How can a binder grip a surface where charged side chains surround a patch of greasy ones? This site on methylated-DNA--protein-cysteine methyltransferase, a DNA repair protein from Lactobacillaceae, mixes both across helices and loops. Covering it means displacing water, so buried polar groups need new partners.

Target sequence: MTKDIFYSKTKINNRFYLIASTVDGLVFVGCQNGNMDELKSFFKKEKLVYDEKKNEPYVIELEEYLSGKRKEFDFNLDVTGTEFQMKVWQQLRKIPYGSLSNYSKIATQIGNPKAVRAVGTAIGRNPVSIIVPCHRVLSKNGSLGGYRGGLPMKRELLNLEKEVSEHV

Starting nanobody: DVQLVESGGGLVQAGGSLGLSCAASGTDISKNDMGWYRQAPGKQREMVATSGYLNMKVYADSAKGRFTISRDNAKNTVYLQMNSLKPEDTAVYYCNYELQISYDYSINYWGQGTQVTVSS

Co-folded model of the target and the binder:
Amino acid sequence: MTKDIFYSKTKINNRFYLIASTVDGLVFVGCQNGNMDELKSFFKKEKLVYDEKKNEPYVIELEEYLSGKRKEFDFNLDVTGTEFQMKVWQQLRKIPYGSLSNYSKIATQIGNPKAVRAVGTAIGRNPVSIIVPCHRVLSKNGSLGGYRGGLPMKRELLNLEKEVSEHV
Amino acid sequence: DVQLVESGGGLVQAGGSLGLSCAASGTDISKNDMGWYRQAPGKQREMVATSGYLNMKVYADSAKGRFTISRDNAKNTVYLQMNSLKPEDTAVYYCNYELQISYDYSINYWGQGTQVTVSS
């Protein structure tokens, strides 16, 4: 039995974001200027229902984050995945605002230090951009690596966090 | 001092259900991971389910679809509803609380455990 997926599109700082939730929490934050194909690729069997009001609490906090006024979120996630994916995404959430990690460190922290490539794959499949902060994971040499939302988005998020952290 | 008190274990027939609870004291669980692990005789302790920040949940493959973890931050309590129990689920179930001190360092607290026995 699948839950209805309530989605909406919001404009923040001249970027559009698709946001989606269930009655139990946030399930999706898309890439900047993404489209419905991205959302449908994550929720192929679920009924998609447009409902801007359902997503209003998530949009408010996302706007605060993108304006540099929020570092932590205060709502539930309703994300699902394989055991391995969920362990990776739960570990990503622990990376502090303005801090960085790398793929090898994540693999070690989830108890599977040899699974670095699989960690990278799981990170790329993160359905909730920004809130599960895969943008904070770099290659060990400091290069950006990949990002489902593209490197311009990853760079923008990292610069935002750096600027806020440096102006405490 | 952090203390964890499990309850709800017992003997149940295969196909039955049990609900476990774990009340924490001496800490605020709202921003840290809590969960359930189990250890059967002669085996290593293994993760069953965890509930983390923003109510993000992780299930072992063996538990997915049958077990449900939930938490009540106001009561400082985590729950595990176990349905469709199998003899293979027989184990001591431990509550775990992971207090995150920094990104690279956490302290794990454990309850004393509660026995779950599933007869065929």

All structures and outcomes here are computed, and none is measured. Numbering is sequential along each chain and follows no antibody scheme. Each step edits the nanobody's current lead, initially the starting design.

## Step 1: D33K and D104E

Binder D33 forms salt bridges with target R93 and K94, and binder D104 with target K105. What happens when the first charge is reversed and the second side chain lengthened?

Prediction: The design ranks far lower, with no reliable pose. Lysine probably repels the basic target pair, though neither edit is tested alone.

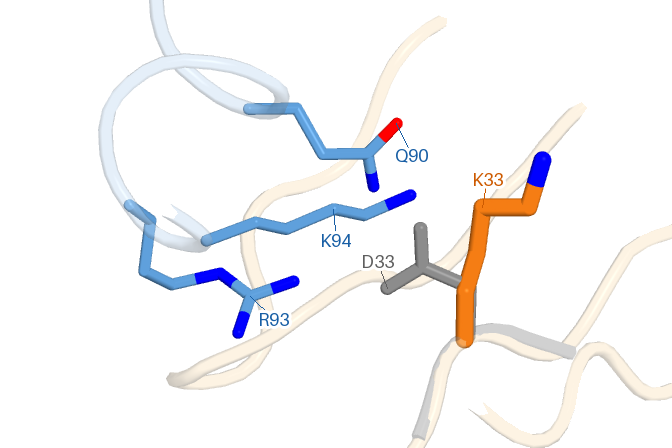
D33K laid onto the earlier pose, with the old side chain gray, the new one orange and target Q90, R93 and K94 blue. Here and below, any dashes link polar atoms that lie close in one sampled model; a bond that most other predictions lack is treated as absent in the text.

## Step 2: V58Y

In CDR2, V58 rests against target M86 and Q90. How does a large aromatic fare here?

Prediction: Tyrosine is predicted to be very damaging, and the binder's placement becomes uncertain. The ring may be too bulky to fit against the helix.

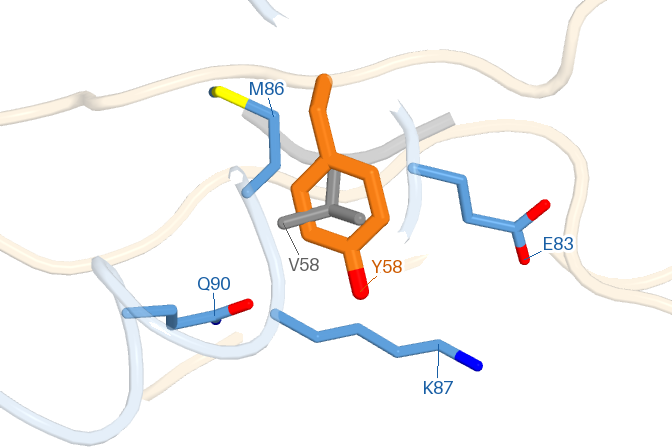
V58Y beside target E83, M86, K87 and Q90.

## Step 3: D33L and V58A

What if leucine replaces the CDR1 acid facing target R93 and K94, while alanine trims the valine on target M86 and Q90?

Prediction: The pair ranks far lower and yields no dependable complex. Lost charge pairing, lost packing or both could be responsible.

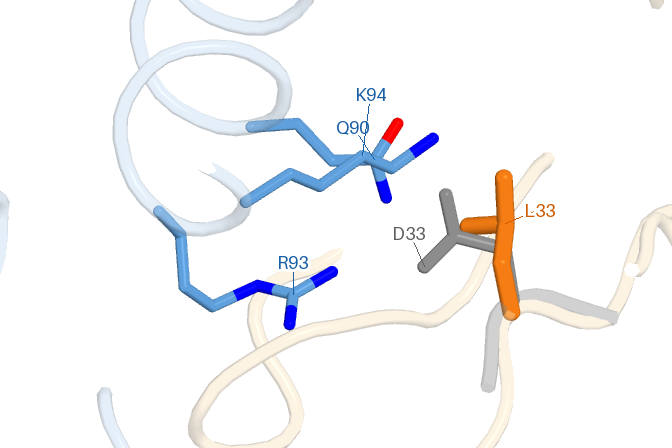
D33L laid onto the earlier pose, near target Q90, R93 and K94.

## Step 4: M56A

M56 in CDR2 nestles among target M86, W89 and Q90. Can a methyl group stand in for it?

Prediction: Alanine ranks far below the current lead. No trustworthy pose emerges, but the short side chain probably leaves this largely hydrophobic patch unfilled.

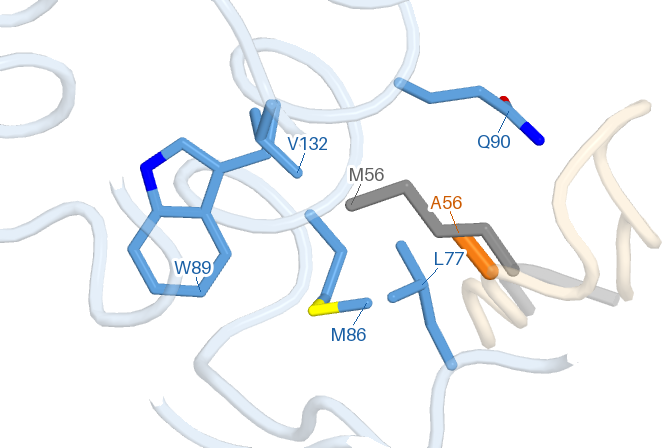
M56A laid onto the earlier pose, among target L77, M86, W89 and Q90.

## Step 5: D33L and Y59F

Binder D33 pairs with target R93 and K94, while CDR2's Y59 only grazes target E83. What follows from removing the former's charge and the latter's hydroxyl?

Prediction: The edits are predicted to be very damaging, leaving the pose unresolved. Suspicion falls on D33L, shared with step 3, although it is never isolated.

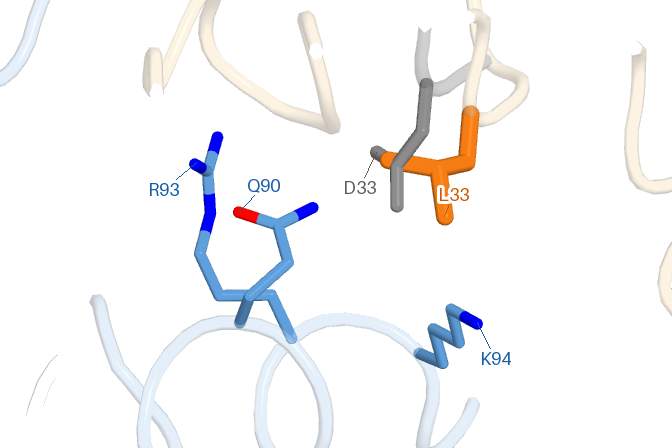
D33L near target Q90, R93 and K94.

## Step 6: S51I and L54P

In CDR2, S51 brushes target Q90. Nearby L54 lies against target F73 and L77, with a backbone hydrogen bond to the latter. How do isoleucine and proline fare?

Prediction: They are predicted to be tolerated, ranking about level, and are not kept. I51 still hardly reaches the target. Proline, which has no backbone NH, loses the bond and leans on target R93 in place of binder Y53. A new backbone hydrogen bond between binder M56 and target Q90 may compensate.

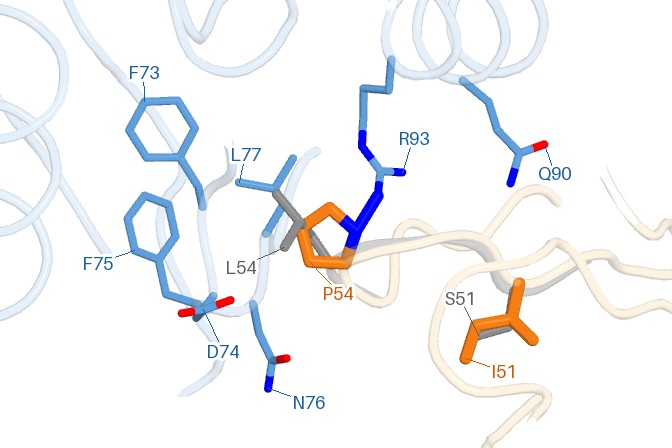
L54P and S51I with target F73, L77, Q90 and R93.

## Step 7: Y59K

Binder Y59 makes only glancing contact with target E83. What does a positive charge near that acid do?

Prediction: Lysine ranks far lower, without a credible pose. So slight a contact does not explain this; the ring may support the nanobody's own structure.

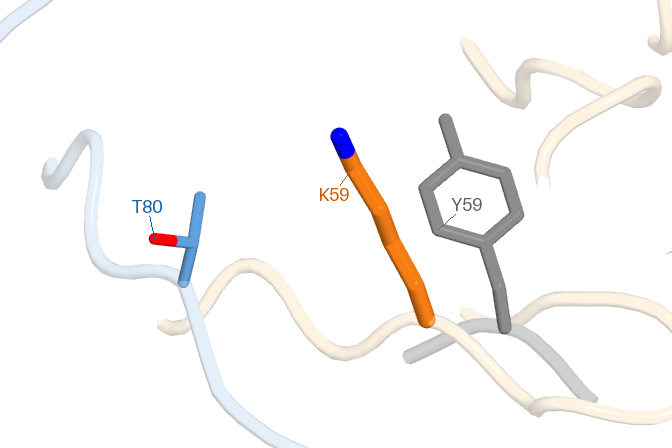
Y59K laid onto the earlier pose, near target T80.

## Step 8: Y53F

CDR2's Y53 lies against target R93 and hydrogen-bonds to the backbone of target F73. Does its hydroxyl matter?

Prediction: Removing it is predicted to be very damaging, and the pose becomes unreliable. In this design, a ring here may need its polar anchor.

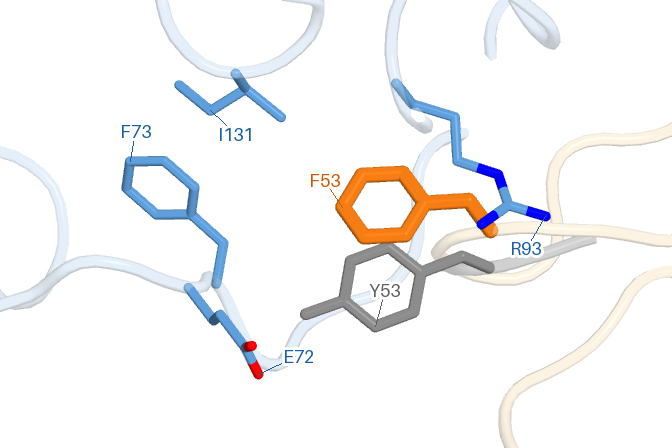
Y53F among target E72, F73, R93 and I131.

## Step 9: K57G and E98D

CDR2's K57 skims target M86, and CDR3's E98 forms a salt bridge with target K94. What comes of shortening both?

Prediction: The variant ranks far lower and cannot be placed with confidence. Glycine may loosen CDR2, or aspartate may fall short of the target lysine.

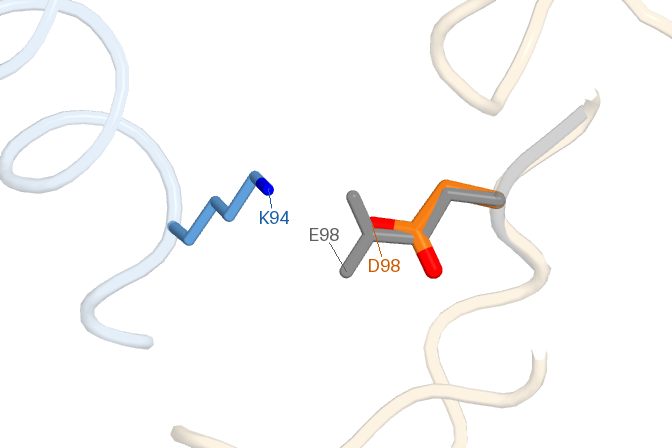
E98D laid onto the earlier pose, near target K94.

## Step 10: N55I

N55 in CDR2 sits against target N76. Does a branched hydrophobic residue suit this spot?

Prediction: Isoleucine ranks far lower, with no settled pose. It may match the polar neighbour poorly or strain the loop, since asparagine adopts backbone shapes that isoleucine resists.

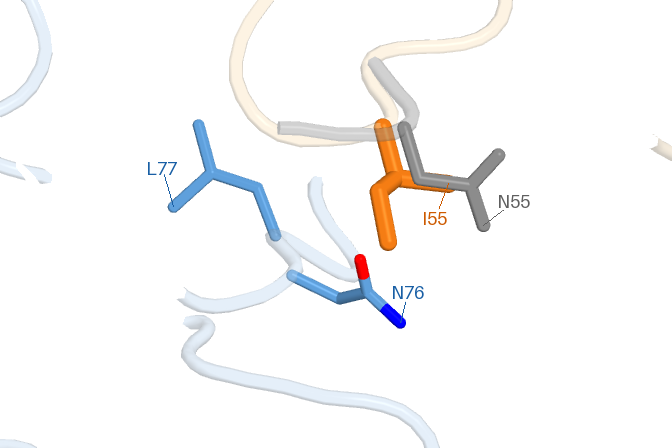
N55I laid onto the earlier pose, beside target N76 and L77.

## Step 11: V58S

Binder V58 covers part of target M86 and Q90. Can a small polar residue do that job?

Prediction: Serine is predicted to be very damaging, leaving the binding mode unclear. Together with step 2, this suggests a need for compact hydrophobic bulk.

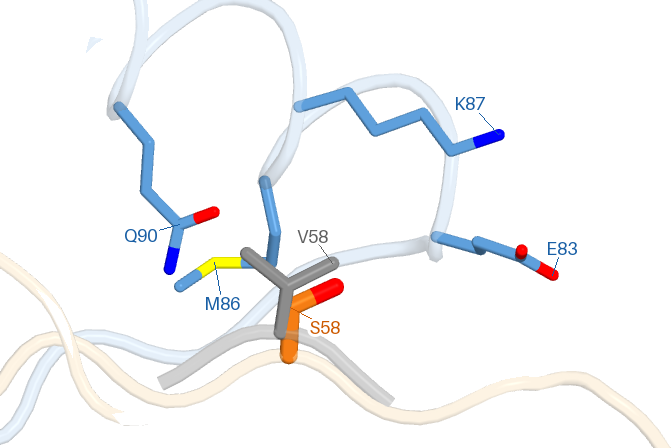
V58S beside target E83, M86, K87 and Q90.

## Step 12: Q100R

Q100 in CDR3 just reaches target K94. What happens with arginine next to that lysine?

Prediction: Q100R ranks far higher and joins the current lead. The contacts do not explain why, since the model shows only two positive charges close together. Binder D33 and E98, also near target K94, may offset the repulsion.

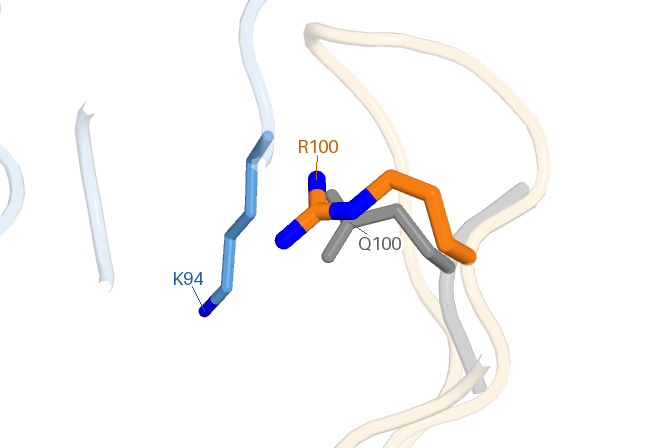
Q100R beside target K94.

## Step 13: D33R and R100M

Binder D33 now touches target Q90 and pairs with target K94, which binder R100 also approaches. What if 33 turns positive and 100 neutral?

Prediction: The combination ranks far lower, with no convincing pose. Every variant lacking D33 has fared badly, but this one also gives up the advantageous arginine at 100.

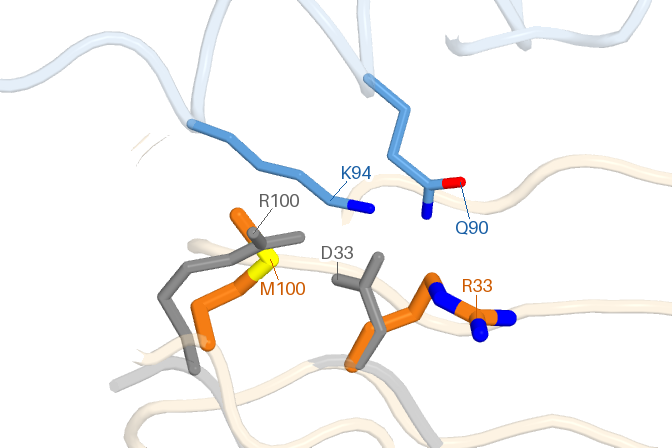
D33R and R100M laid onto the earlier pose, near target Q90 and K94.

## Step 14: M56F

Binder M56 still contacts target M86, W89 and Q90. How does a rigid ring compare with its flexible chain?

Prediction: Phenylalanine is predicted to be advantageous and is carried forward. It keeps those neighbours and adds target L77, V79 and R93. Elsewhere, binder D33 gains a hydrogen bond to target Q90, binder Y53 gains a backbone one to target R93, and framework M47 leaves target E83. Fuller packing of the patch would explain the gain, and fits the loss with alanine.

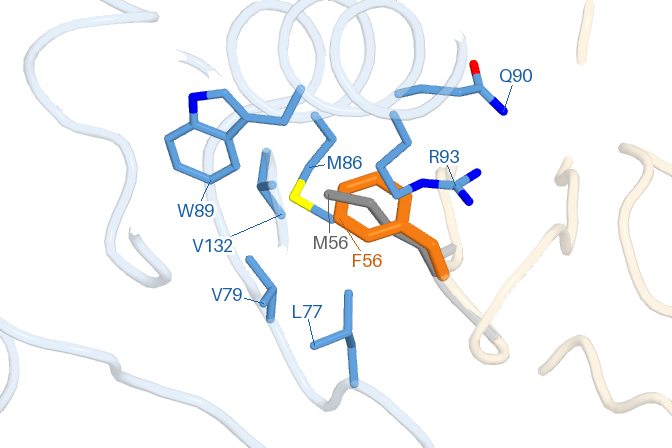
M56F among target L77, V79, M86, W89, Q90 and R93.

## Step 15: Y53N and Y59W

Binder Y53 hydrogen-bonds to target F73 and R93 and rests on the latter, while binder Y59 grazes target E83. What do a small amide and a larger ring change?

Prediction: The ranking holds about steady, and neither edit is kept. N53 retains only the backbone bond to target R93, and W59 remains marginal. The tyrosine at 53 therefore seems dispensable here.

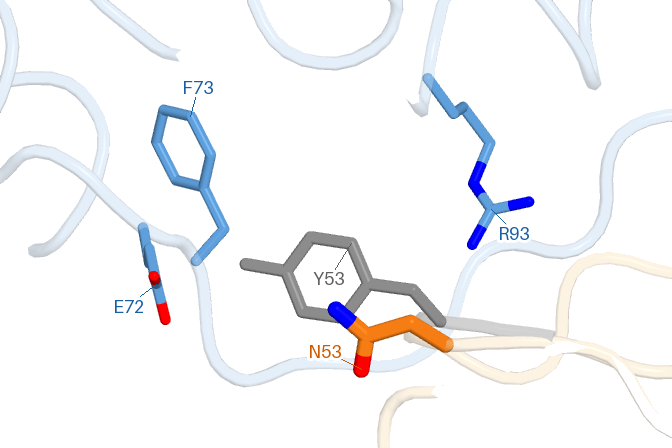
Y53N near target E72, F73 and R93.

## Step 16: Y53Q and S106Y

Binder Y53 spans target F73 and R93, whereas CDR3's S106 has no lasting target contact. How do glutamine and tyrosine fare in their places?

Prediction: The pair ranks higher, and both enter the current lead. Q53 only brushes target R93, and Y106 finds no steady partner. Binder M47 returns to target E83, and binder R100 now presses against target K94. The benefit may be indirect, and neither edit can be credited alone.

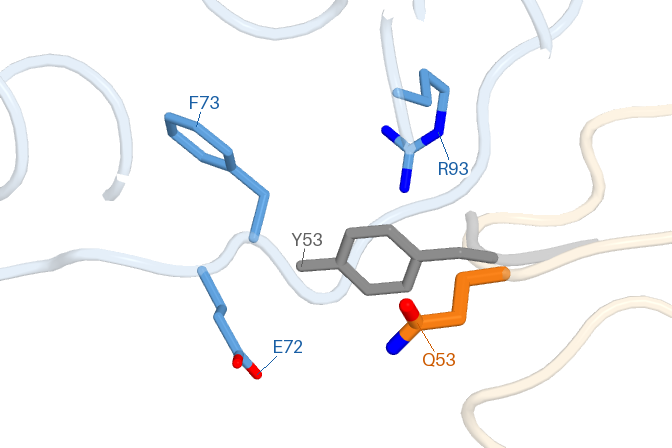
Y53Q near target E72, F73 and R93.

## Step 17: L54P

Binder L54 now contacts target F73, D74, F75, L77 and R93, keeping its backbone bond to L77. What does proline do on its own?

Prediction: This time it ranks lower. P54 merely skims target F75 and R93, and binder D33 loses its bond to target Q90, though binder F56 regains target L77. Proline may cost more than in step 6 because leucine now has more packing to lose, although S51I is also absent.

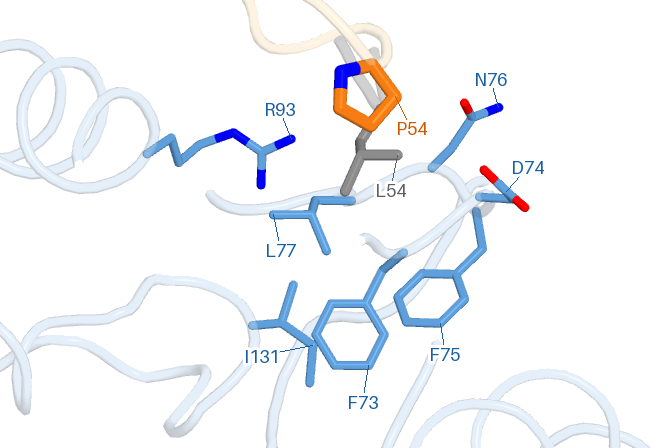
L54P beside target F73, D74, F75, L77 and R93.

## Step 18: Q53G

Binder Q53 hardly meets target R93. Is a side chain needed here?

Prediction: Glycine is predicted to be tolerated, leaving the current lead in place. It makes a backbone hydrogen bond to target R93, and the level ranking suggests that glutamine's side chain adds little.

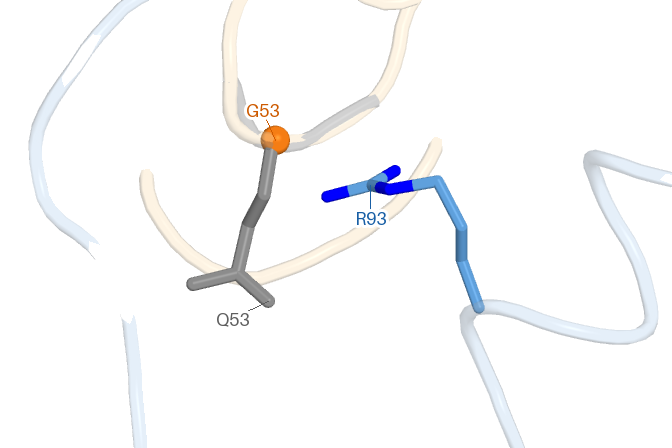
Q53G beside target R93.

## What this target wants

The best design carries Y53Q, M56F, Q100R and S106Y. It ranks far higher than the start, with a confidently predicted interface.

Final sequence: DVQLVESGGGLVQAGGSLGLSCAASGTDISKNDMGWYRQAPGKQREMVATSGQLNFKVYADSAKGRFTISRDNAKNTVYLQMNSLKPEDTAVYYCNYELRISYDYYINYWGQGTQVTVSS

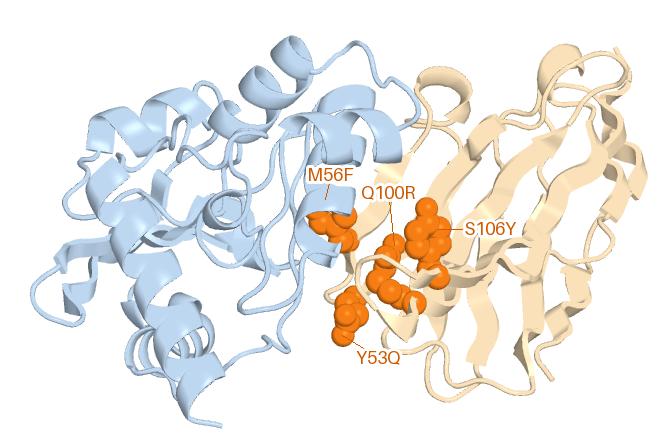
The whole final complex, target pale blue and binder pale orange, with side chains that differ from the start as orange spheres.

The predictions favor a hydrophobic centre in CDR2: phenylalanine at 56 against target V79, M86 and W89, compact valine at 58, and leucine at 54 with its backbone bonded to target L77. They also favor keeping asparagine at 55 and an aromatic at 59. Position 53 accepts an amide or glycine in later designs, although phenylalanine fares badly in the starting one.

Around this centre, the favored designs keep binder acids D33 and E98 facing target K94, with arginine at 100 alongside, and binder D104 facing target K105. The evidence for these acids comes only from paired edits. Binder K31 pairs with target E72, and binder Y103 makes broad contact around target P96 and S101, but neither is tested.

The predictions argue against stripping the acids, shrinking 56, making 58 bulky or polar, and placing proline at 54, isoleucine at 55 or lysine at 59.